User: The target is a calcium-mediated lectin domain-containing protein from Pseudomonas: MSEHSGLLLSNGYLAVGIGNSFFVSEDLTVIHTSQLLRIEAPGTGNSAGKFIITVNNPGNGGTAIPVGPGNPSQLTYERYGYPTRHAGSGSITFVWDPTRKTLDATFEAVLVPVAQYPAVKLTDGAIRYFE

The starting binder is an antibody Fv: VH: QVQLVQSGAEVKKPGASVKVSCKASGYTYTDRNSHWVRQAPGQGLEWMGYIYFSDGDTKYAQNFQDRVTMTRDTSISTAYMELSRLRSDDTAVYYCARKIRLEGEKRYKLYWGQGTTVTVSS VL: DIVMSQSPSSLSASVGDRVTITCKSSQSFGGTVESRDRLAWYQQKPGKSPKLLIYWMFLLYSGVPDRFSGSGSGTDFTLTISSLQPEDFATYYCQQYYSGGTFGQGTKLEIK

In silico complex, binder last:
């Protein structure tokens, strides 16, 4: 059970360890349809870049969904001046409440190396969203 | 602009109960939750708990668990805190702090009521 | 409940000084990235309700001047005011909001 903290001041957040650093977004855009769950999370403050997570035919969730090529979920990380990064592996578990329009998720992933940039581990990913 | 107006000062005897209200008025907005925080004279802030407006779910500080009840009435945008079995060390200013998002804004802001003085004396 | 301990309990300083106030929690806020930074700082002047300064350990709340900053790790947290202004003389509270929302006992910042 995820209790929302009493001091959350946005309509949600994404937080994740990216390599040895910390990323937070408080400017989430969440779209949930029968065909697509899409989460956009541009970084807030000193968190550079933007995460985009999709899940095809998402339903309401409840079980772990694999992330990466050939899987129902994709994850990308975009940062101005850098090549776009894609997850090659990972997992997302989410719960969507269609009555309250809330999303709770945990995720982890590994960004595939690109050019001179090595693989990057995404750890302890969490998404808490409400309208 | 949203204004949080709390009910007026109260004088109570030990053993009584007090119920403080916190009404939001002004613009069209969405309520998320309401915190209650008290401050005894000359002392620091003490968190009492919170309530979510959407479903009435609550979390209380351990020291108040058996004496506090938080409720809300969404139809009049009002949060309530009731403290029972009052004793003299419950004398304090009681604040509500509410997370409210105005129509057209992306973010909630934290608004504070003016405070309600409760005096418990024999 | 998590106990929050502030130091110093009071502090005298002059306009223009750099001031550091510390806060220590009785336990860590869990091991996840999401949980460990759930710390806020508030300012309160006599007779007034508190004002939020910093949340998520280091994010400035709307309208707060950038002379305020927050930092920390583990159980140790710091509020820094880089150059005191006359309006900064007040009492400052930390608050953990990982589990409930307990406050530190406060640090009174007075003019020297």
């Amino acid at each position: 059970m995820s209790e929302h903290s009493g001091l959350l001041l946005s309509n949600g957040y994404l937080a994740v360890g990216i390599g040895n650093s910390f990323f937070v977004s408080e400017d989430l855009t969440v779209i949930h349809t029968s065909q697509l769950l899409r989460i956009e999370a541009p970084g807030t403050g000193n968190s550079a870049g933007k995460f985009i997570i999709t899940v095809n035919n998402p339903g309401n969730g409840g079980t772990a969904i694999p992330v990466g090529p050939g899987n129902p979920s994709q994850l990308t990380y975009e940062r101005y001046g850098y090549p776009t990064r894609h997850a090659g592996s990972g997992s997302i578990t989410f719960v969507w409440d269609p009555t309250r329009k809330t999303l709770d998720a945990t995720f982890e992933a590994v960004l595939v190396p690109v050019a001179q940039y090595p693989a990057v581990k995404l750890t302890d990913g969490a998404i808490r969203y409400f309208e | 602009q949203v204004q949080l107006v709390q009910s007026g000062a109260e004088v109570k005897k030990p053993g009584a109960s007090v119920k403080v209200s916190c009404k939001a008025s002004g613009y069209t907005y969405t309520d998320r939750n309401s915190h209650w925080v008290r401050q005894a004279p000359g002392q620091g802030l003490e968190w009492m708990g919170y309530i979510y407006f959407s479903d009435g779910d609550t979390k209380y500080a351990q020291n108040f668990q058996d004496r506090v009840t938080m409720t809300r009435d969404t139809s009049i945008s009002t949060a309530y805190m009731e403290l029972s079995r009052l004793r003299s060390d419950d004398t304090a200013v009681y604040y509500c702090a509410r997370k409210i998002r105005l129509e057209g804004e992306k973010r909630y802001k934290l608004y504070w009521g003016q405070g309600t003085t409760v005096t418990v004396s024999s | 409940d998590i106990v929050m301990s502030q130091s110093p309990s009071s502090l005298s300083a002059s306009v223009g000084d750099r001031v550091t106030i510390t806060c220590k929690s009785s336990q860590s806020f869990g091991g996840t990235v999401e949980s460990r930074d759930r710390l806020a700082w508030y300012q309160q002047k006599p007779g007034k309700s508190p004002k939020l300064l910093i949340y998520w350990m280091f994010l400035l709340y709307s309208g707060v001047p950038d002379r305020f900053s927050g930092s920390g790790s583990g159980t140790d947290f710091t509020l820094t005011i880089s150059s005191l202004q006359p309006e900064d003389f007040a009492t400052y509270y930390c608050q953990q909001y990982y589990s409930g929302g307990t406050f530190g006992q406060g640090t009174k910042l007075e003019i020297k």

What is the site like?

Model: Its strands carry hydrophobic and aromatic residues, including Y13, A15, F22 and V24, along with R128. Its loops include the stretch from E3 to N11 and the acidic pair E26 and D27. Every structure and binding effect here is a computed estimate, not a measurement. Binder residues are marked heavy or light, and numbering is sequential along each chain.

User: What does heavy R107Y do?

Model: Heavy R107Y is predicted to bind worse than the start, which remains the current lead. It trades a positive charge in CDR-H3 for an aromatic ring, but neither design is placed reliably on the target, so contacts cannot explain the drop.

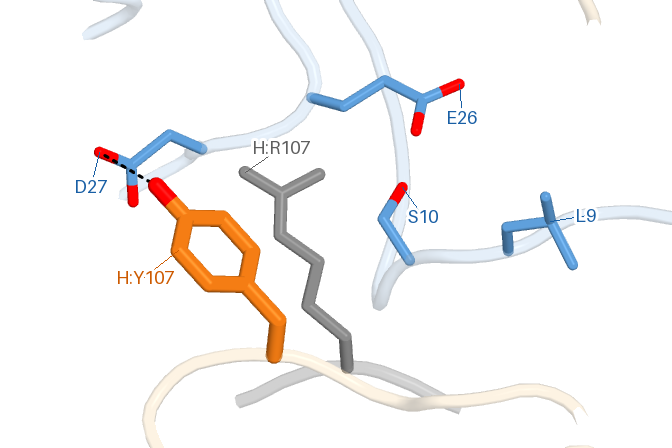
Heavy R107Y with target L9, S10, E26 and D27, showing the old side chain in gray, the new in orange and target residues in blue. Each close-up shows one of several predicted models, with close polar atoms joined by dashes; the description keeps to bonds found in a majority of the models.

User: And light W56M?

Model: Light W56M also scores below the start and is dropped. A flexible side chain replaces a broad ring in CDR-L2, again with no dependable pose to interpret.

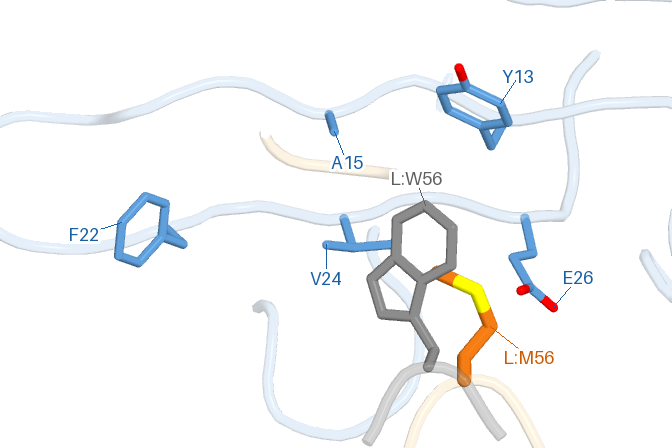
Light W56M with target Y13, A15, F22, V24 and E26.

User: What about heavy K99L?

Model: Predicted binding is improved, and heavy K99L becomes the current lead. The antibody now takes a defined pose, with this CDR-H3 leucine against target L7 and L9. Those greasy side chains probably suit leucine because burying a lysine's charge beside them is costly.

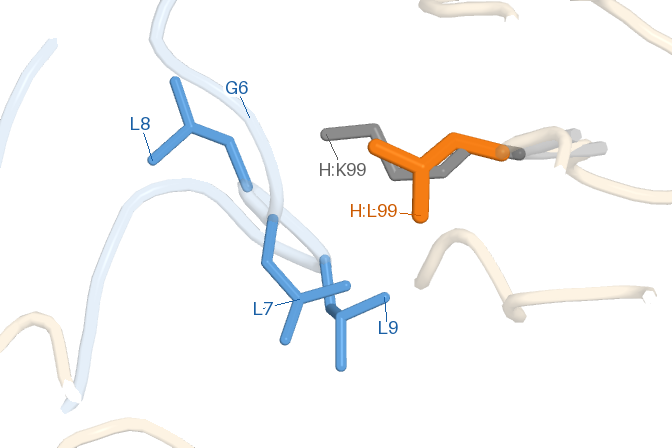
Heavy K99L with target G6, L7, L8 and L9, the earlier binder overlaid on the variant's pose.

User: How does heavy Y52T/light W56V fare?

Model: This candidate scores below the current lead. Heavy Y52 in CDR-H2 rests against target H4, whereas threonine finds no lasting contact. Light W56 spans target Y13, R128 and F130, while valine reaches only Y13. Heavy L99 also loses target L9. Smaller side chains seem to cover too little, though the mutations' effects cannot be separated.

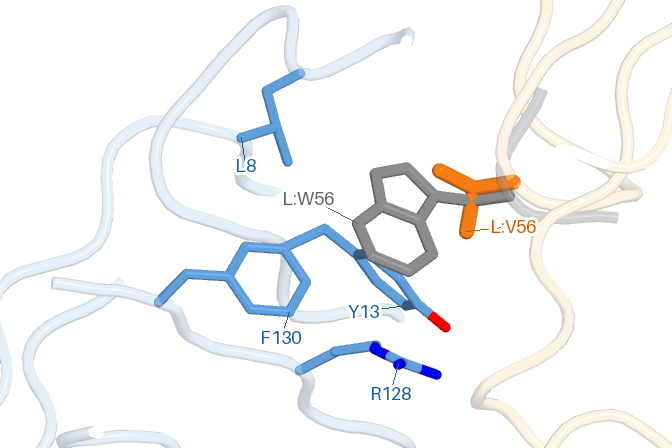
Light W56V with target L8, Y13, R128 and F130.

User: What happens with heavy Y108K?

Model: Predicted binding is reduced. Heavy Y108 in CDR-H3 lies against target L9, and their backbones share a hydrogen bond. With lysine, the pose becomes uncertain, perhaps because a charge fits poorly beside that leucine.

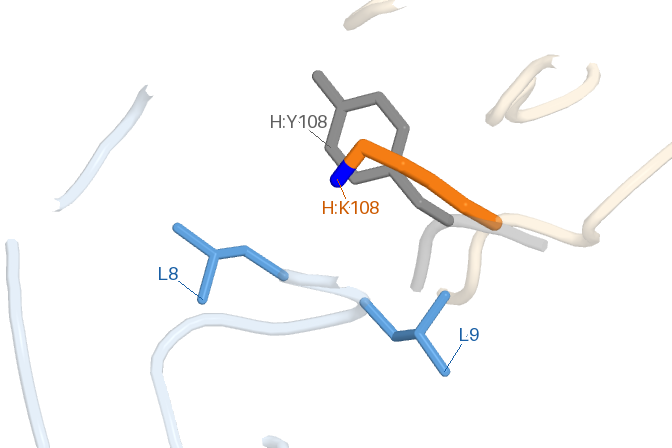
Heavy Y108K overlaid on the earlier design's pose, with target L8 and L9.

User: And heavy Y108W/light Y97E?

Model: The pair is predicted to bind far worse. In the current lead, heavy Y108 meets target L9 and light Y97, in CDR-L3, meets target L7. The candidate has no settled pose. Extra bulk at one leucine or charge at the other could be responsible.

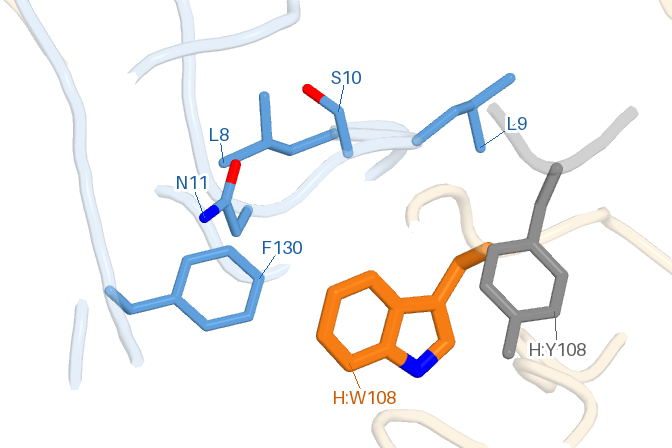
Heavy Y108W with target L8, L9, S10, N11 and F130.

User: What does heavy Y52E do?

Model: Predicted binding is essentially unchanged, so the current lead stays. Glutamate gives up the tyrosine's contact with target H4, but touches target S2 and hydrogen-bonds to S5. Heavy Y50 also lets go of target H4, while light V33, R36 and R38 pick up target A105, A126 and H4, respectively. The gains may offset the losses.

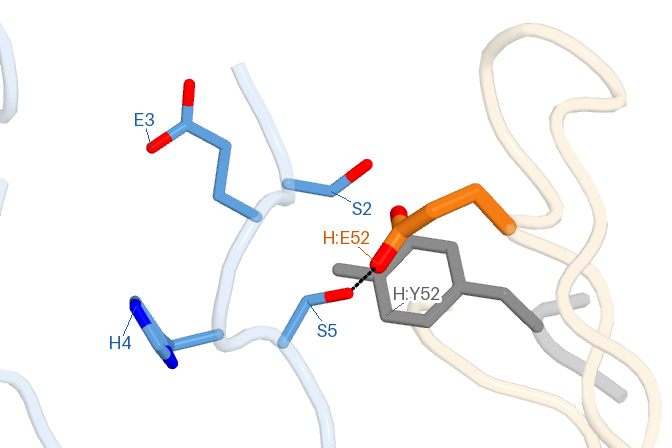
Heavy Y52E with target S2, E3, H4 and S5.

User: How about heavy Y108D?

Model: Heavy Y108D scores below the current lead. Aspartate still touches target L9, but the backbone hydrogen bond is gone. Light Y97 gains target G6, while heavy R32 loses its bond to the target L8 backbone, heavy K106 its salt bridge to target D27, and light W56 its contact with target F130. The tyrosine may help hold CDR-H3 where the backbones can pair.

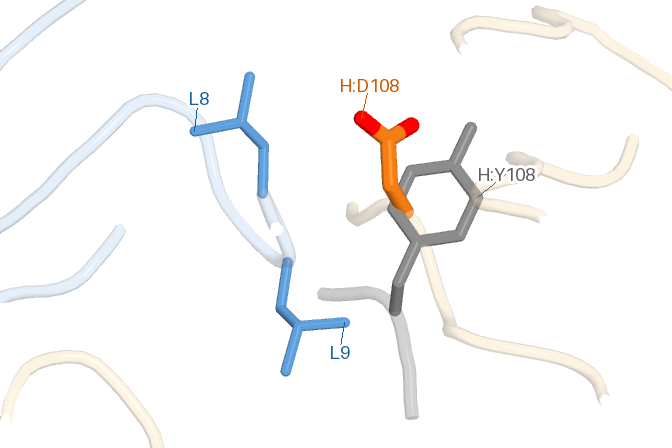
Heavy Y108D with target L8 and L9.

User: And heavy D55Y?

Model: It is predicted to bind worse. Heavy D55 in CDR-H2 only grazes target H4, yet with tyrosine the antibody has no reliable placement. So faint a contact does not explain the result.

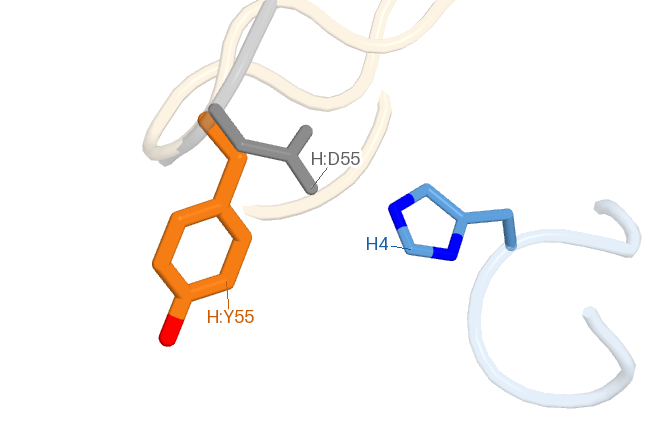
Heavy D55Y overlaid on the earlier design's pose, with target H4.

User: What comes of light R36N/F58P?

Model: Predicted binding is sharply reduced. Light R36 in CDR-L1 merely brushes target R128, whereas light F58 in CDR-L2 covers target Y13, A15 and F22. The candidate's pose is uncertain. Proline removes the aromatic ring and constrains the backbone, a plausible cause, although neither mutation is tested alone.

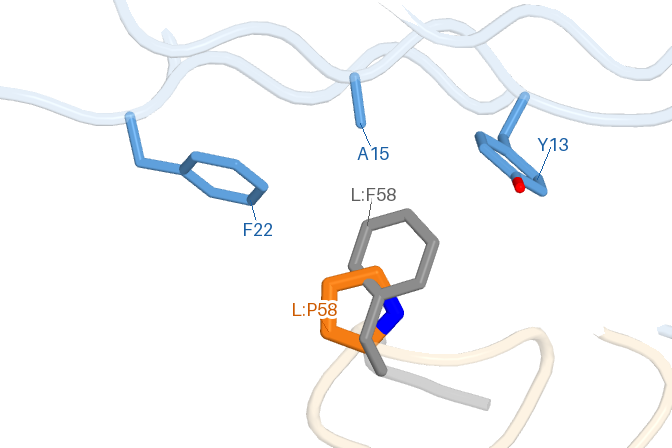
Light F58P overlaid on the earlier design's pose, with target Y13, A15 and F22.

User: What about light E34Y?

Model: Light E34Y scores far below the current lead. The CDR-L1 glutamate sits against target D104, and tyrosine leaves no clear pose. The ring may be hard to accommodate, but contact between acidic residues hardly explains so large a loss.

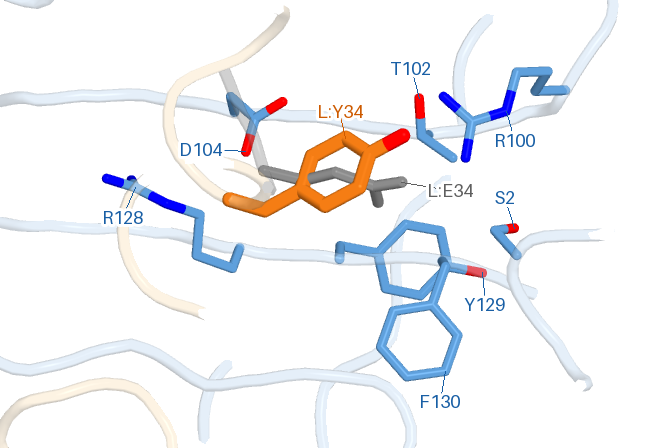
Light E34Y overlaid on the earlier design's pose, with target residues including R100, D104 and R128.

User: How does heavy E103K/light R36E do?

Model: This candidate is predicted to bind better and becomes the current lead, keeping heavy K99L. Heavy position 103, in CDR-H3, has no persistent target contact before or after, and light position 36 loses its faint touch on target R128.

The pose shifts, however. Heavy R32 gains hydrogen bonds to target N11 and the S10 backbone, and heavy R107 bonds to target T44. Heavy Y50, K106 and L110 stop packing against target H4, D27 and L7, respectively. The charge reversals presumably act indirectly, and neither can take the credit alone.

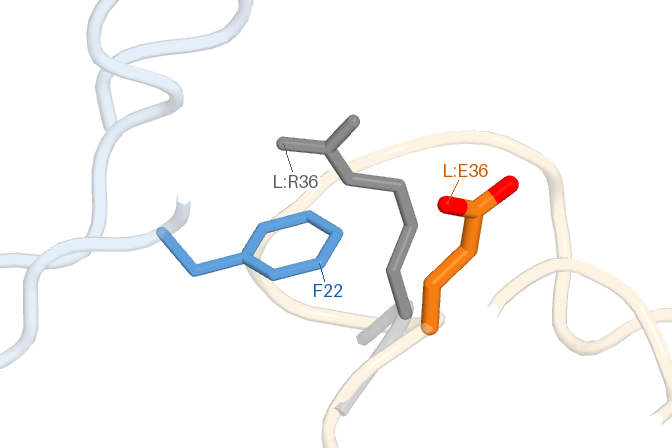
Light R36E with target F22, the earlier binder overlaid on the variant's pose.

User: And heavy Y52S?

Model: Heavy Y52S is predicted to bind far worse than the current lead. Here the tyrosine leans on target H4 and hydrogen-bonds to the S5 backbone, while serine only skims target M1. The pose moves: light V33 gains target D104 and light D37 gains target Y13, but heavy R32 loses its new bonds and heavy Y50 leaves target G6. Serine may be too short to anchor this loop, whereas glutamate finds substitute contacts in the earlier pose.

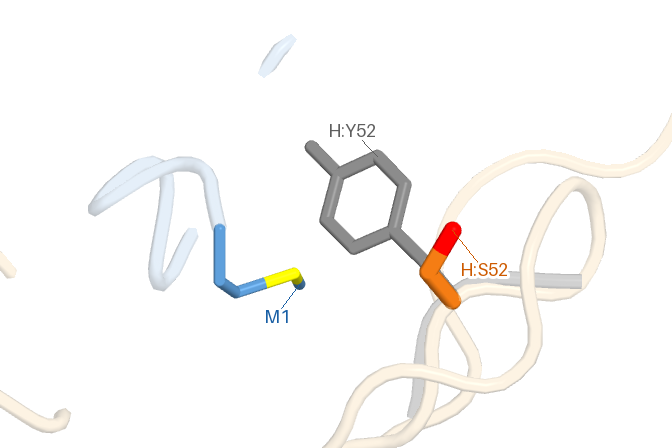
Heavy Y52S with target M1, the earlier binder overlaid on the variant's pose.

User: What does light D37L do?

Model: Predicted binding is greatly improved, and light D37L joins the current lead. Both side chains at this CDR-L1 position lie against target F22. Leucine likely suits that ring because it offers nonpolar surface without the cost of stripping water from a charge. The gain comes even though heavy R107 loses its hydrogen bond to target T44.

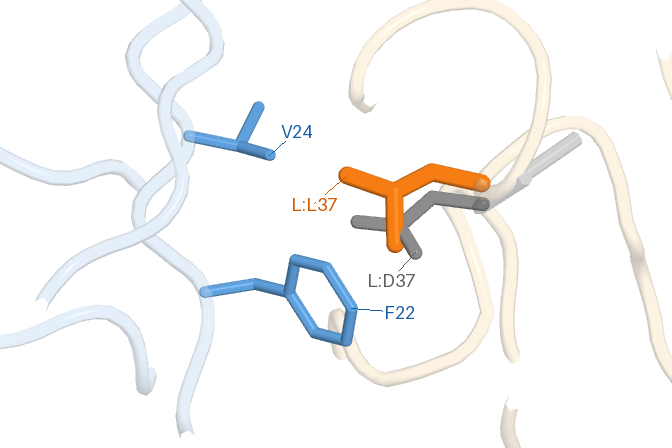
Light D37L with target F22 and V24.

User: How about heavy Y52S/light F58I?

Model: The pair scores below the current lead. Serine loses the tyrosine's contact with target H4 and its hydrogen bond, now to the target E3 backbone. Light F58 touches target F22, F23, V24 and S47, of which isoleucine keeps only F22, though its backbone still bonds to target N46.

Light W56 gains packing against target E26, but heavy N33 loses its bond to target G6, and heavy D55 and D57 lose target H4. Both mutations shed contacts, so either may contribute.

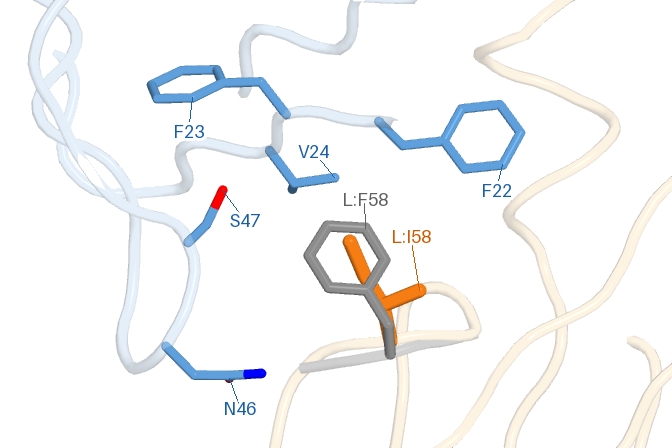
Light F58I with target F22, F23, V24, N46 and S47.

User: And light G31A/Y55T?

Model: Predicted binding is about the same, and the pair is not kept. Light position 31, in CDR-L1, grazes target D124 either way. Light Y55, a framework residue, contacts target L9 and E26 and hydrogen-bonds to the latter, while threonine scarcely reaches target L7 and L9. Heavy L110 gains target L7 as heavy L99 loses target L9. The contacts do not clearly explain why these losses are tolerated.

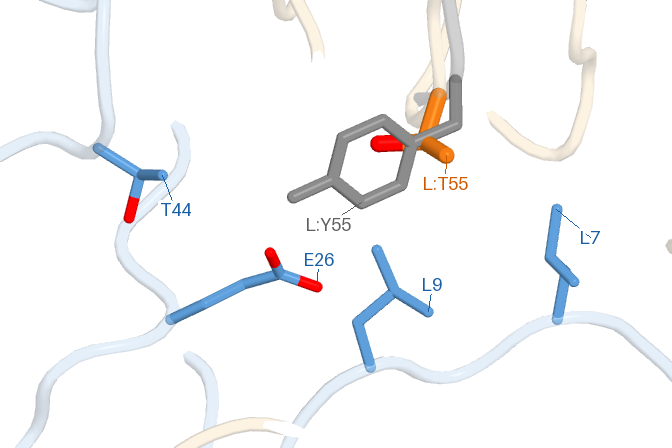
Light Y55T with target L7, L9, E26 and T44.

User: Which design is best overall?

Model: The one carrying heavy K99L/E103K and light R36E/D37L. It is predicted to bind far better than the start, with a confidently modelled interface.

Its sequence is: VH: QVQLVQSGAEVKKPGASVKVSCKASGYTYTDRNSHWVRQAPGQGLEWMGYIYFSDGDTKYAQNFQDRVTMTRDTSISTAYMELSRLRSDDTAVYYCARLIRLKGEKRYKLYWGQGTTVTVSS VL: DIVMSQSPSSLSASVGDRVTITCKSSQSFGGTVESELRLAWYQQKPGKSPKLLIYWMFLLYSGVPDRFSGSGSGTDFTLTISSLQPEDFATYYCQQYYSGGTFGQGTKLEIK

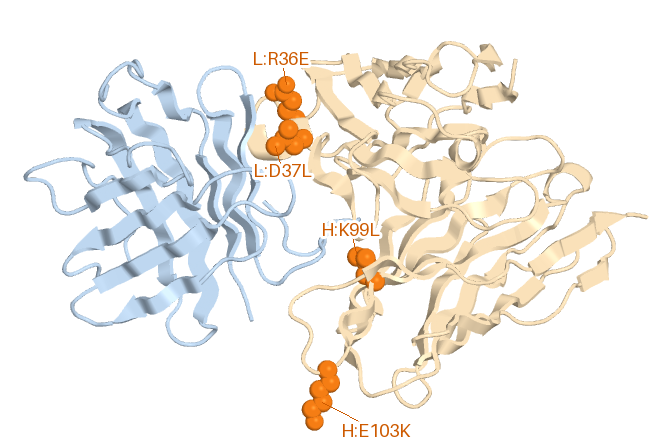
The whole final complex, with the target pale blue, the binder pale orange and side chains that differ from the start as orange spheres.

User: What does this target want from a binder?

Model: The predictions favor nonpolar side chains on two hydrophobic patches. Target L7 and L9 take leucine at heavy 99, supported by tyrosines at heavy 108 and light 97. The strand surface around target F22 and V24 takes leucine at light 37 and aromatic rings at light 56 and 58. At each patch, replacing a charged residue with leucine improves predicted binding.

Polar contacts surround these patches. Heavy R32, N33, H35, Y50 and Y52 hydrogen-bond to the backbone of the target's N-terminal loop, and heavy Y108 pairs its backbone with that of target L9. Positive heavy K106 and R107 meet the target's E26 and D27 pair, while negative light E34 meets target R128. Many of these roles rest on the modelled structure alone.

The predictions argue against a charge at heavy 108, lysine at heavy 99, aspartate at light 37, a very short side chain at heavy 52, and tyrosine at heavy 55, heavy 107 or light 34. Removing the rings at light 56 or 58 also looks unfavorable, though the evidence at light 58 comes only from paired mutations.